# Mutating a minibinder against a DUF192 protein

The target is a DUF192 domain-containing protein from a Bdellovibrionales bacterium, possibly one domain of the full protein.

Target sequence: MKLINQTRNNTICENVIEATSLFDRARGLLGYQSLTSDSTMWIAKCNSIHTWFMKFPIDVVFVDRGLVVKKVITNLRPWRITFPVWSADSVFEFNAGIAKNQNIQPGDQLYVGR

The site is mostly loops, including the target's S48 to F53 and W79 to P84, with K71 and I73 on neighbouring strand segments. The binder has 65 residues, forming three helices with a long loop between the second and third.

Starting binder: MEWIIEYLARRFGINSPAFRKRLREFLERLARRNPPPDEDDDYWDPQPTEEEKAFFERLIREAAQ

Predicted starting complex, target first:
Amino acid sequence: MKLINQTRNNTICENVIEATSLFDRARGLLGYQSLTSDSTMWIAKCNSIHTWFMKFPIDVVFVDRGLVVKKVITNLRPWRITFPVWSADSVFEFNAGIAKNQNIQPGDQLYVGR
Amino acid sequence: MEWIIEYLARRFGINSPAFRKRLREFLERLARRNPPPDEDDDYWDPQPTEEEKAFFERLIREAAQ
């Protein structure tokens, strides 16, 4: 599965990894090492993120149920917890720098598919 | 502050009242030193010490047993 920005006609990431609540706990307890630059973590039914136990900063993109970007937080350092984005339904997490490099903006229409 | 306690309890699987009380006391201590900002800000930075990080890790590990 790829993450595509339909508004800007580009592929953001080649590999979408879907997360579950169990995966969140494993990440928190085992330490999160990194994502590859062509991967993103997609966390469903989520409007807030924590970076507790992480060792590197990440970029976080909050999207609504239609995958329209509602908020972008760049370079979120370890040991933070975000406030809920009440209009968001899910979140994409990236290595820090990806959101800026791919010019992801609020209002962009995203798509997950082949 | 209550939403943070609920959020972390949920994300880390802390369900028992005893562990939730320990989590609450821990978070309240952090918040007294570095209060969560207003909702206009993006995130809370509690700035835990290394000892506080270790305490939280132990709490999570014990709660998972």

All structures and binding outcomes here come from computational prediction, not measurement. Each mutant is built on and compared with the reference, the best design so far. Mutations always name binder residues.

## P37K+D41A

Should I worry that P37K+D41A harms binding?

No, it is predicted to enhance it, and this mutant becomes the reference. In the binder's loop, P37 rests against target F83, whereas lysine only grazes it. Position 41 hardly reaches F83 with either side chain. These contacts do not explain the gain.

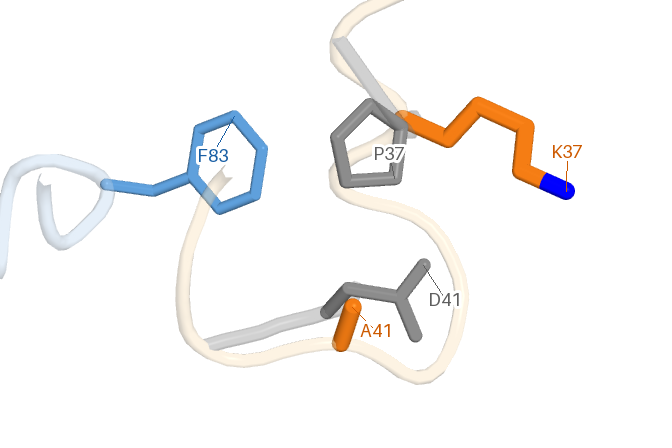
P37K+D41A near target F83, with old side chains gray, new ones orange and target residues blue. The close-ups each come from a single predicted structure, whose polar contacts are dashed; the description keeps to bonds found in a majority of the models.

## W3F+R61A

Is W3F+R61A deleterious to binding?

Yes, severely so in the prediction. W3 in helix 1 covers target I81, F83 and P84, while the smaller phenylalanine keeps only P84. In helix 3, alanine loses R61's faint contact with target L29. Reduced hydrophobic cover is a plausible cause, though R61A may contribute.

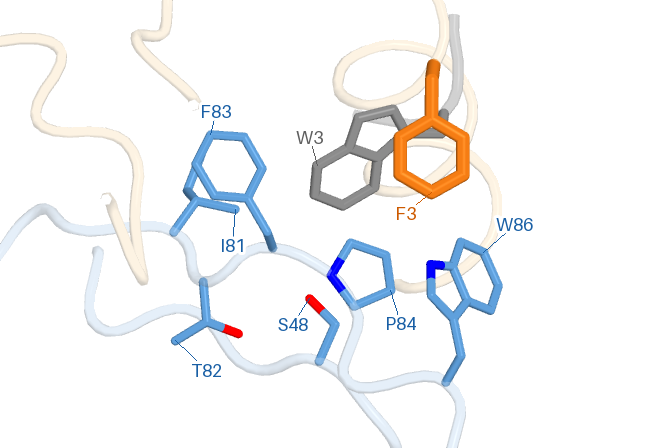
W3F beside target I81, F83 and P84.

## L8T+P36D

What is the expected outcome of L8T+P36D?

Probably diminished binding. L8 in helix 1 lies against target W52 and I81, and threonine trades this for a hydrogen bond to target H50. In the loop, aspartate largely gives up P36's contact with target F83. Both mutations put polar groups where nonpolar ones seem better suited.

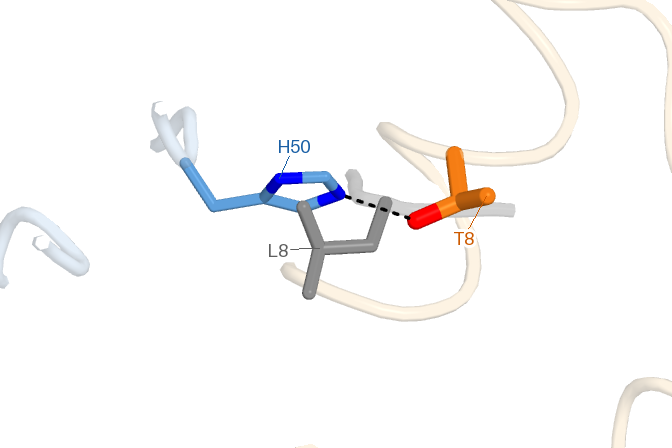
L8T and target H50, with the old binder overlaid on the new pose.

## F26L+R61S

What is F26L+R61S likely to do to binding?

Likely diminish it greatly. F26 in helix 2 meets target W52, but neither leucine here nor serine at 61 holds a steady target contact. Binder R11 also loses its salt bridge to target D24. Both mutants replacing R61 fare badly, so it may matter despite hardly touching the target, but neither isolates it.

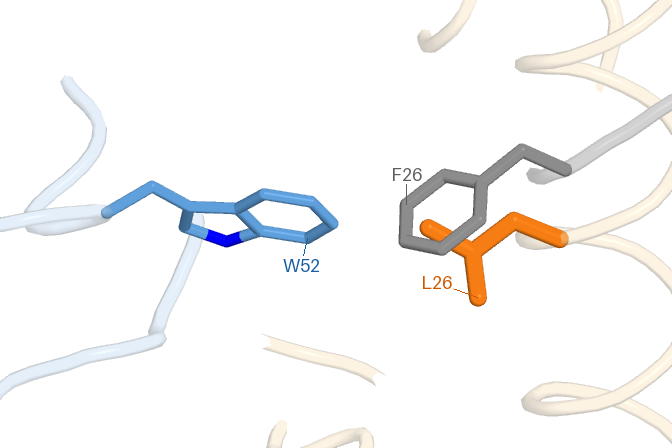
F26L beside target W52.

## Y7L+R11S

Does Y7L+R11S raise, lower or preserve binding?

It raises predicted binding, and both helix 1 mutations join the reference. Leucine keeps Y7's packing against target S48, I49 and H50, while giving up target I81 and the hydrogen bonds to the target backbone. Serine exchanges R11's salt bridge to target D24 for a hydrogen bond to H50. A short polar group may suit that histidine, although the gain belongs to the pair.

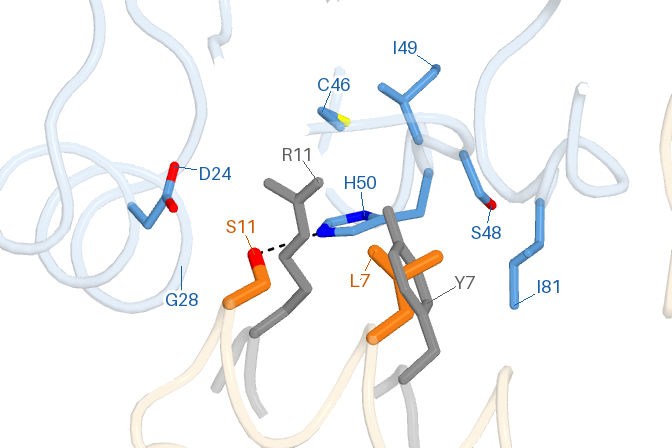
Y7L+R11S with target D24, S48, I49, H50 and I81.

## L7F+F26I

Should I worry that L7F+F26I harms binding?

No, predicted binding stays about the same, and the reference stands. Phenylalanine at 7 adds target L22 and I81 to leucine's contacts, while isoleucine at 26 loses target W52. The effects may cancel, or both positions may be tolerant. Either way, losing this W52 contact need not be costly.

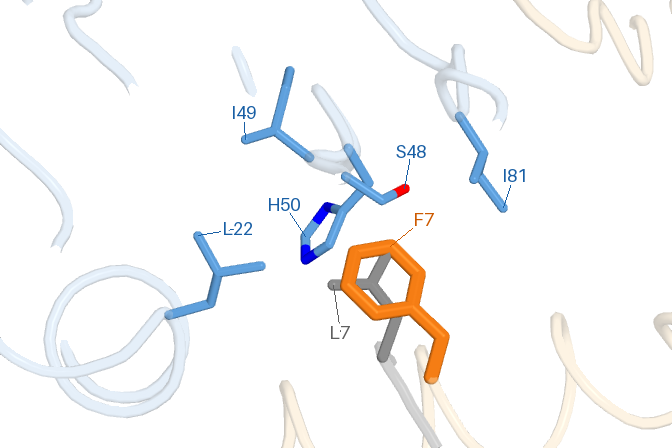
L7F among target L22, S48, I49, H50 and I81.

## W44R+F56H

Is W44R+F56H deleterious to binding?

Yes, the predicted loss is large. In the reference, loop residue W44 packs against target I81 and F83 and forms a backbone hydrogen bond with I81. F56 in helix 3 nestles among target W52, F53 and W79. The mutant cannot be placed reliably, so its contacts are unknown, but making both hydrophobic anchors more polar could explain the result.

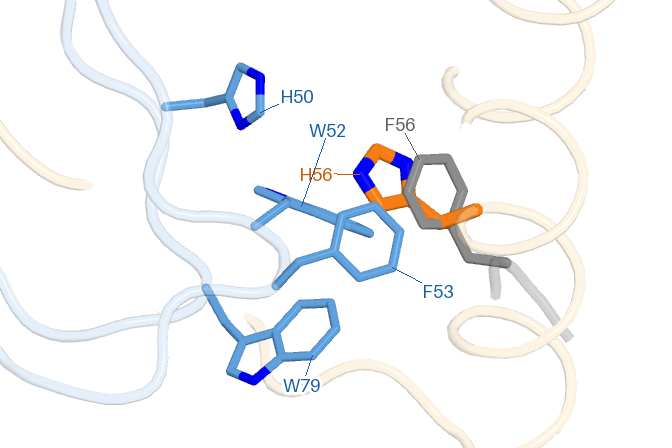
F56H with target W52, F53 and W79.

## F12I+A64V

What is the expected outcome of F12I+A64V?

Probably weaker binding. F12 in helix 1 spans target H50, W52 and F53, whereas isoleucine reaches only F53. Binder E57 and I60 also lose F53. Position 64 has no lasting target contact before or after, which suggests that the missing aromatic ring is responsible.

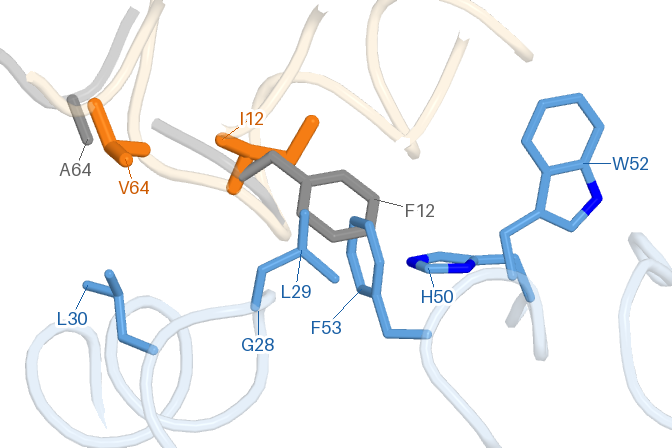
F12I+A64V, shown with target H50, W52 and F53.

## L8N+E57Q

What is L8N+E57Q likely to do to binding?

Likely diminish it. Asparagine replaces L8's packing against target H50, W52 and I81 with a hydrogen bond to W52. In helix 3, glutamine keeps E57's contact with target F53 and adds a hydrogen bond to the backbone of target G28. As with L8T, new polar contacts apparently fail to make up for the lost leucine.

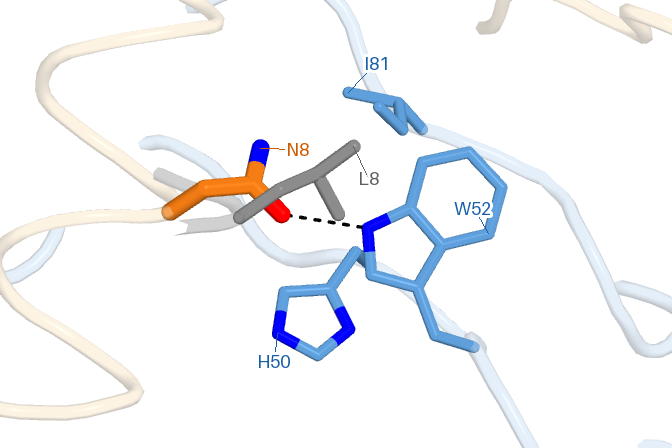
L8N beside target H50, W52 and I81.

## F12W+P36M

Does F12W+P36M raise, lower or preserve binding?

It lowers predicted binding. Tryptophan keeps target H50 and F53 and hydrogen-bonds to the backbone of target G28, but loses W52. Methionine at 36 still lies against target F83. The larger ring may fit this aromatic cluster less well, though P36M cannot be excluded.

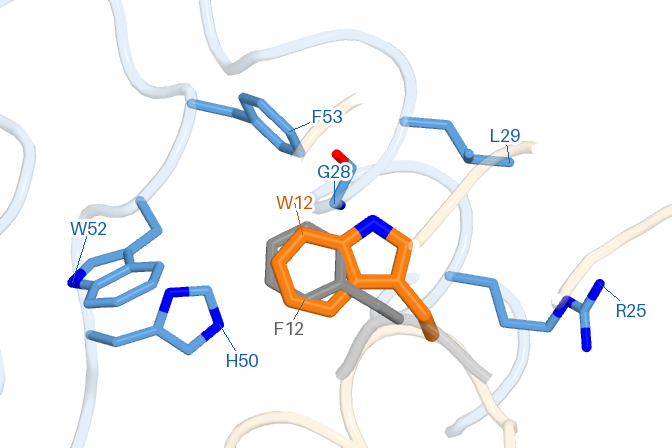
F12W with target G28, H50, W52 and F53.

## F12K+E57D

Should I worry that F12K+E57D harms binding?

Yes, binding is predicted to worsen. Lysine retains only F53 of F12's target partners, and the shorter aspartate at 57 slips off F53. Every replacement tried for F12 loses target W52, suggesting that phenylalanine has the shape this spot needs, although each comes with another mutation.

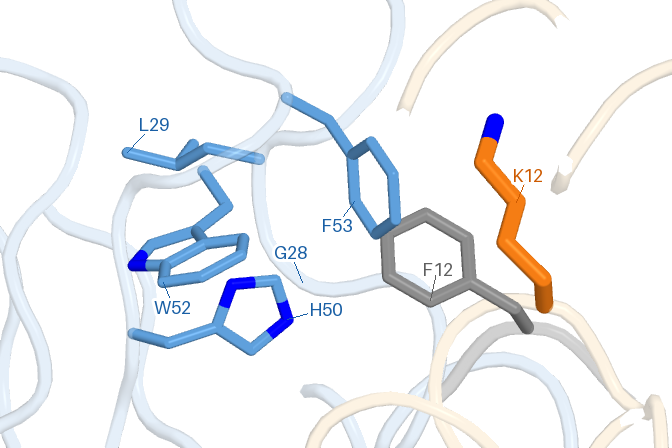
F12K near target H50, W52 and F53.

## D45E+F56Y

Is D45E+F56Y deleterious to binding?

Yes, it is predicted to be strongly deleterious. Glutamate in the loop keeps D45's salt bridge to target R80, and tyrosine keeps F56's packing against target W52, F53 and W79. The contacts therefore do not explain the drop. A hydroxyl buried among those rings, or a longer acid straining the loop, could be costly.

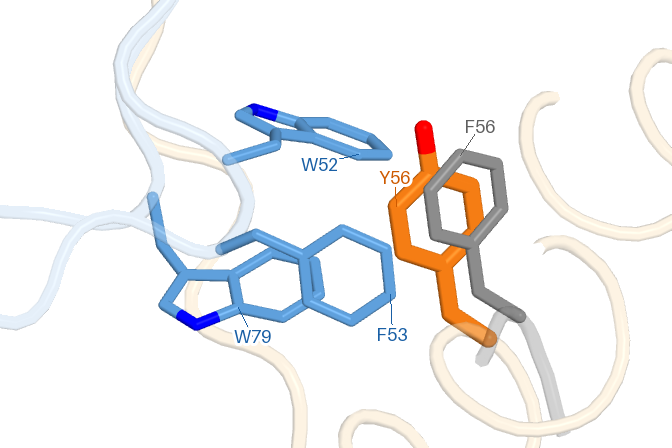
F56Y among target W52, F53 and W79.

## I5L+E57A

What is the expected outcome of I5L+E57A?

Probably improved binding, and this mutant becomes the reference. Position 5 in helix 1 has no steady target contact with either residue, while alanine at 57 still meets target F53. Removing a charge beside that ring may help, as may the preference of leucine and alanine for helices.

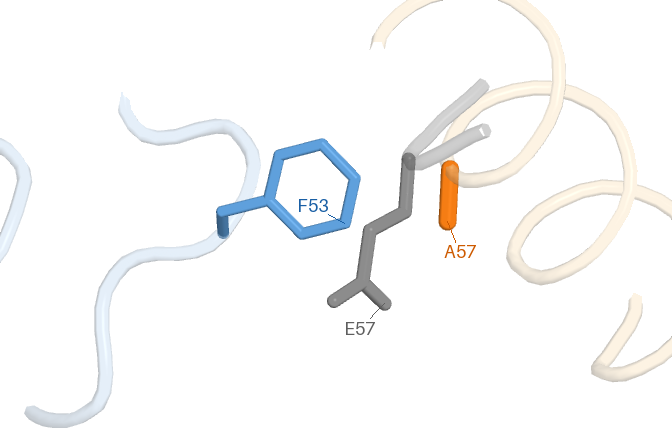
E57A beside target F53.

## L7E+D38E

What is L7E+D38E likely to do to binding?

Likely very little, so neither mutation is kept. Glutamate at 7 leaves target I49 and H50 for I81, and loop position 38 touches target F83 with either acid. Position 7 appears to accept quite different chemistry.

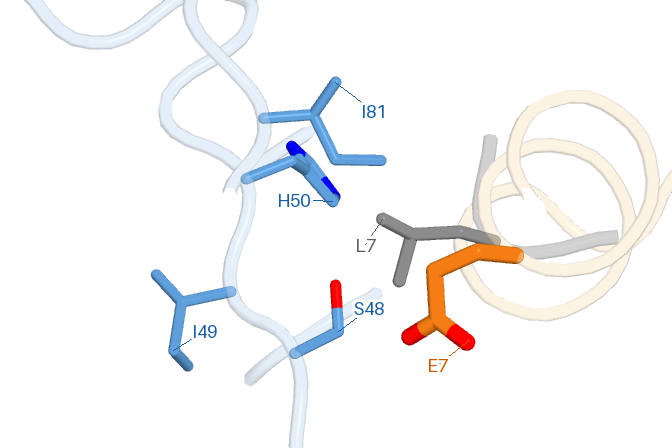
L7E with target I49, H50 and I81.

## P36I+D38P

Does P36I+D38P raise, lower or preserve binding?

It roughly preserves predicted binding, and the reference stays. Both loop positions lie against target F83 before and after. Binder Y43 gains a hydrogen bond to target R80 but loses target I73. This stretch of loop seems able to cover F83 in several ways.

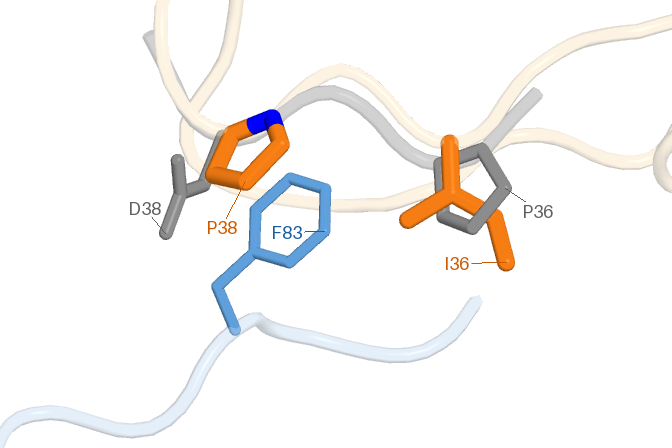
P36I+D38P beside target F83.

## L30Q+D42W

Should I worry that L30Q+D42W harms binding?

Yes, binding is predicted to worsen sharply. Glutamine in helix 2 loses the contact that binder L30 makes with target W52. Tryptophan keeps D42's packing against target I73 and its backbone hydrogen bond with target F83, but touches target K71 without a salt bridge. Binder F56 also loses target W79. Either the missing charge pair or the looser aromatic packing could be responsible.

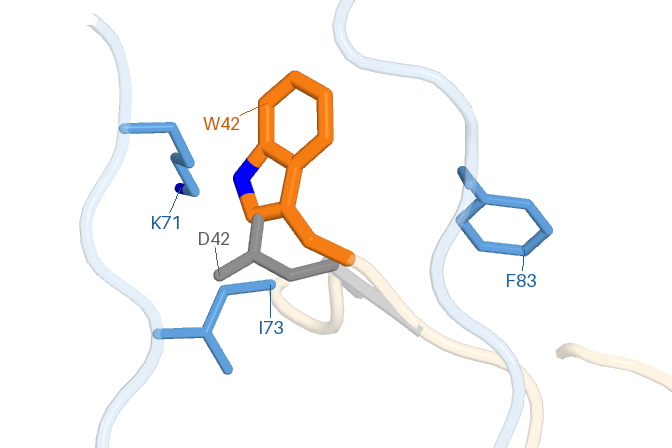
D42W with target K71, I73 and F83.

## The final design

The best design carries I5L+Y7L+R11S+P37K+D41A+E57A. It is predicted to bind far better than the starting binder, and its interface is modelled with confidence.

Final binder: MEWILELLARSFGINSPAFRKRLREFLERLARRNPPKDEDADYWDPQPTEEEKAFFARLIREAAQ

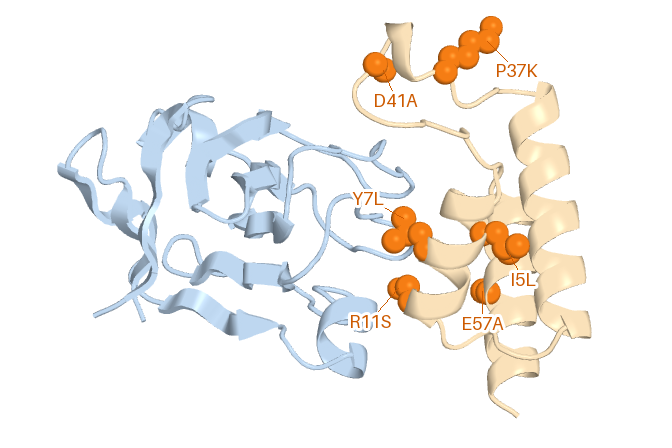
The final complex, with the target pale blue, the binder pale orange and side chains that differ from the start as orange spheres.

## What this target wants

The predictions favor hydrophobic cover over two target patches, though paired mutations leave each position's role an inference. Around target H50, W52, F53 and W79, they favor leucine at binder positions 8 and 30 and phenylalanine at 12 and 56. Over target I81 to P84, they favor tryptophan at binder positions 3 and 44.

The binder's loop adds backbone hydrogen bonds from D42 and W44, with aspartates at 42 and 45 pairing with target K71 and R80. The best design also places small residues at 11 and 57, serine beside target H50 and alanine beside target F53. Binder positions 7 and 38 look the most adaptable.

The predictions argue against polar replacements for the hydrophobic anchors, even when they add a hydrogen bond, and against resizing the rings at 3 and 12. They also suggest caution with R61 and with conservative-looking changes such as D45E+F56Y.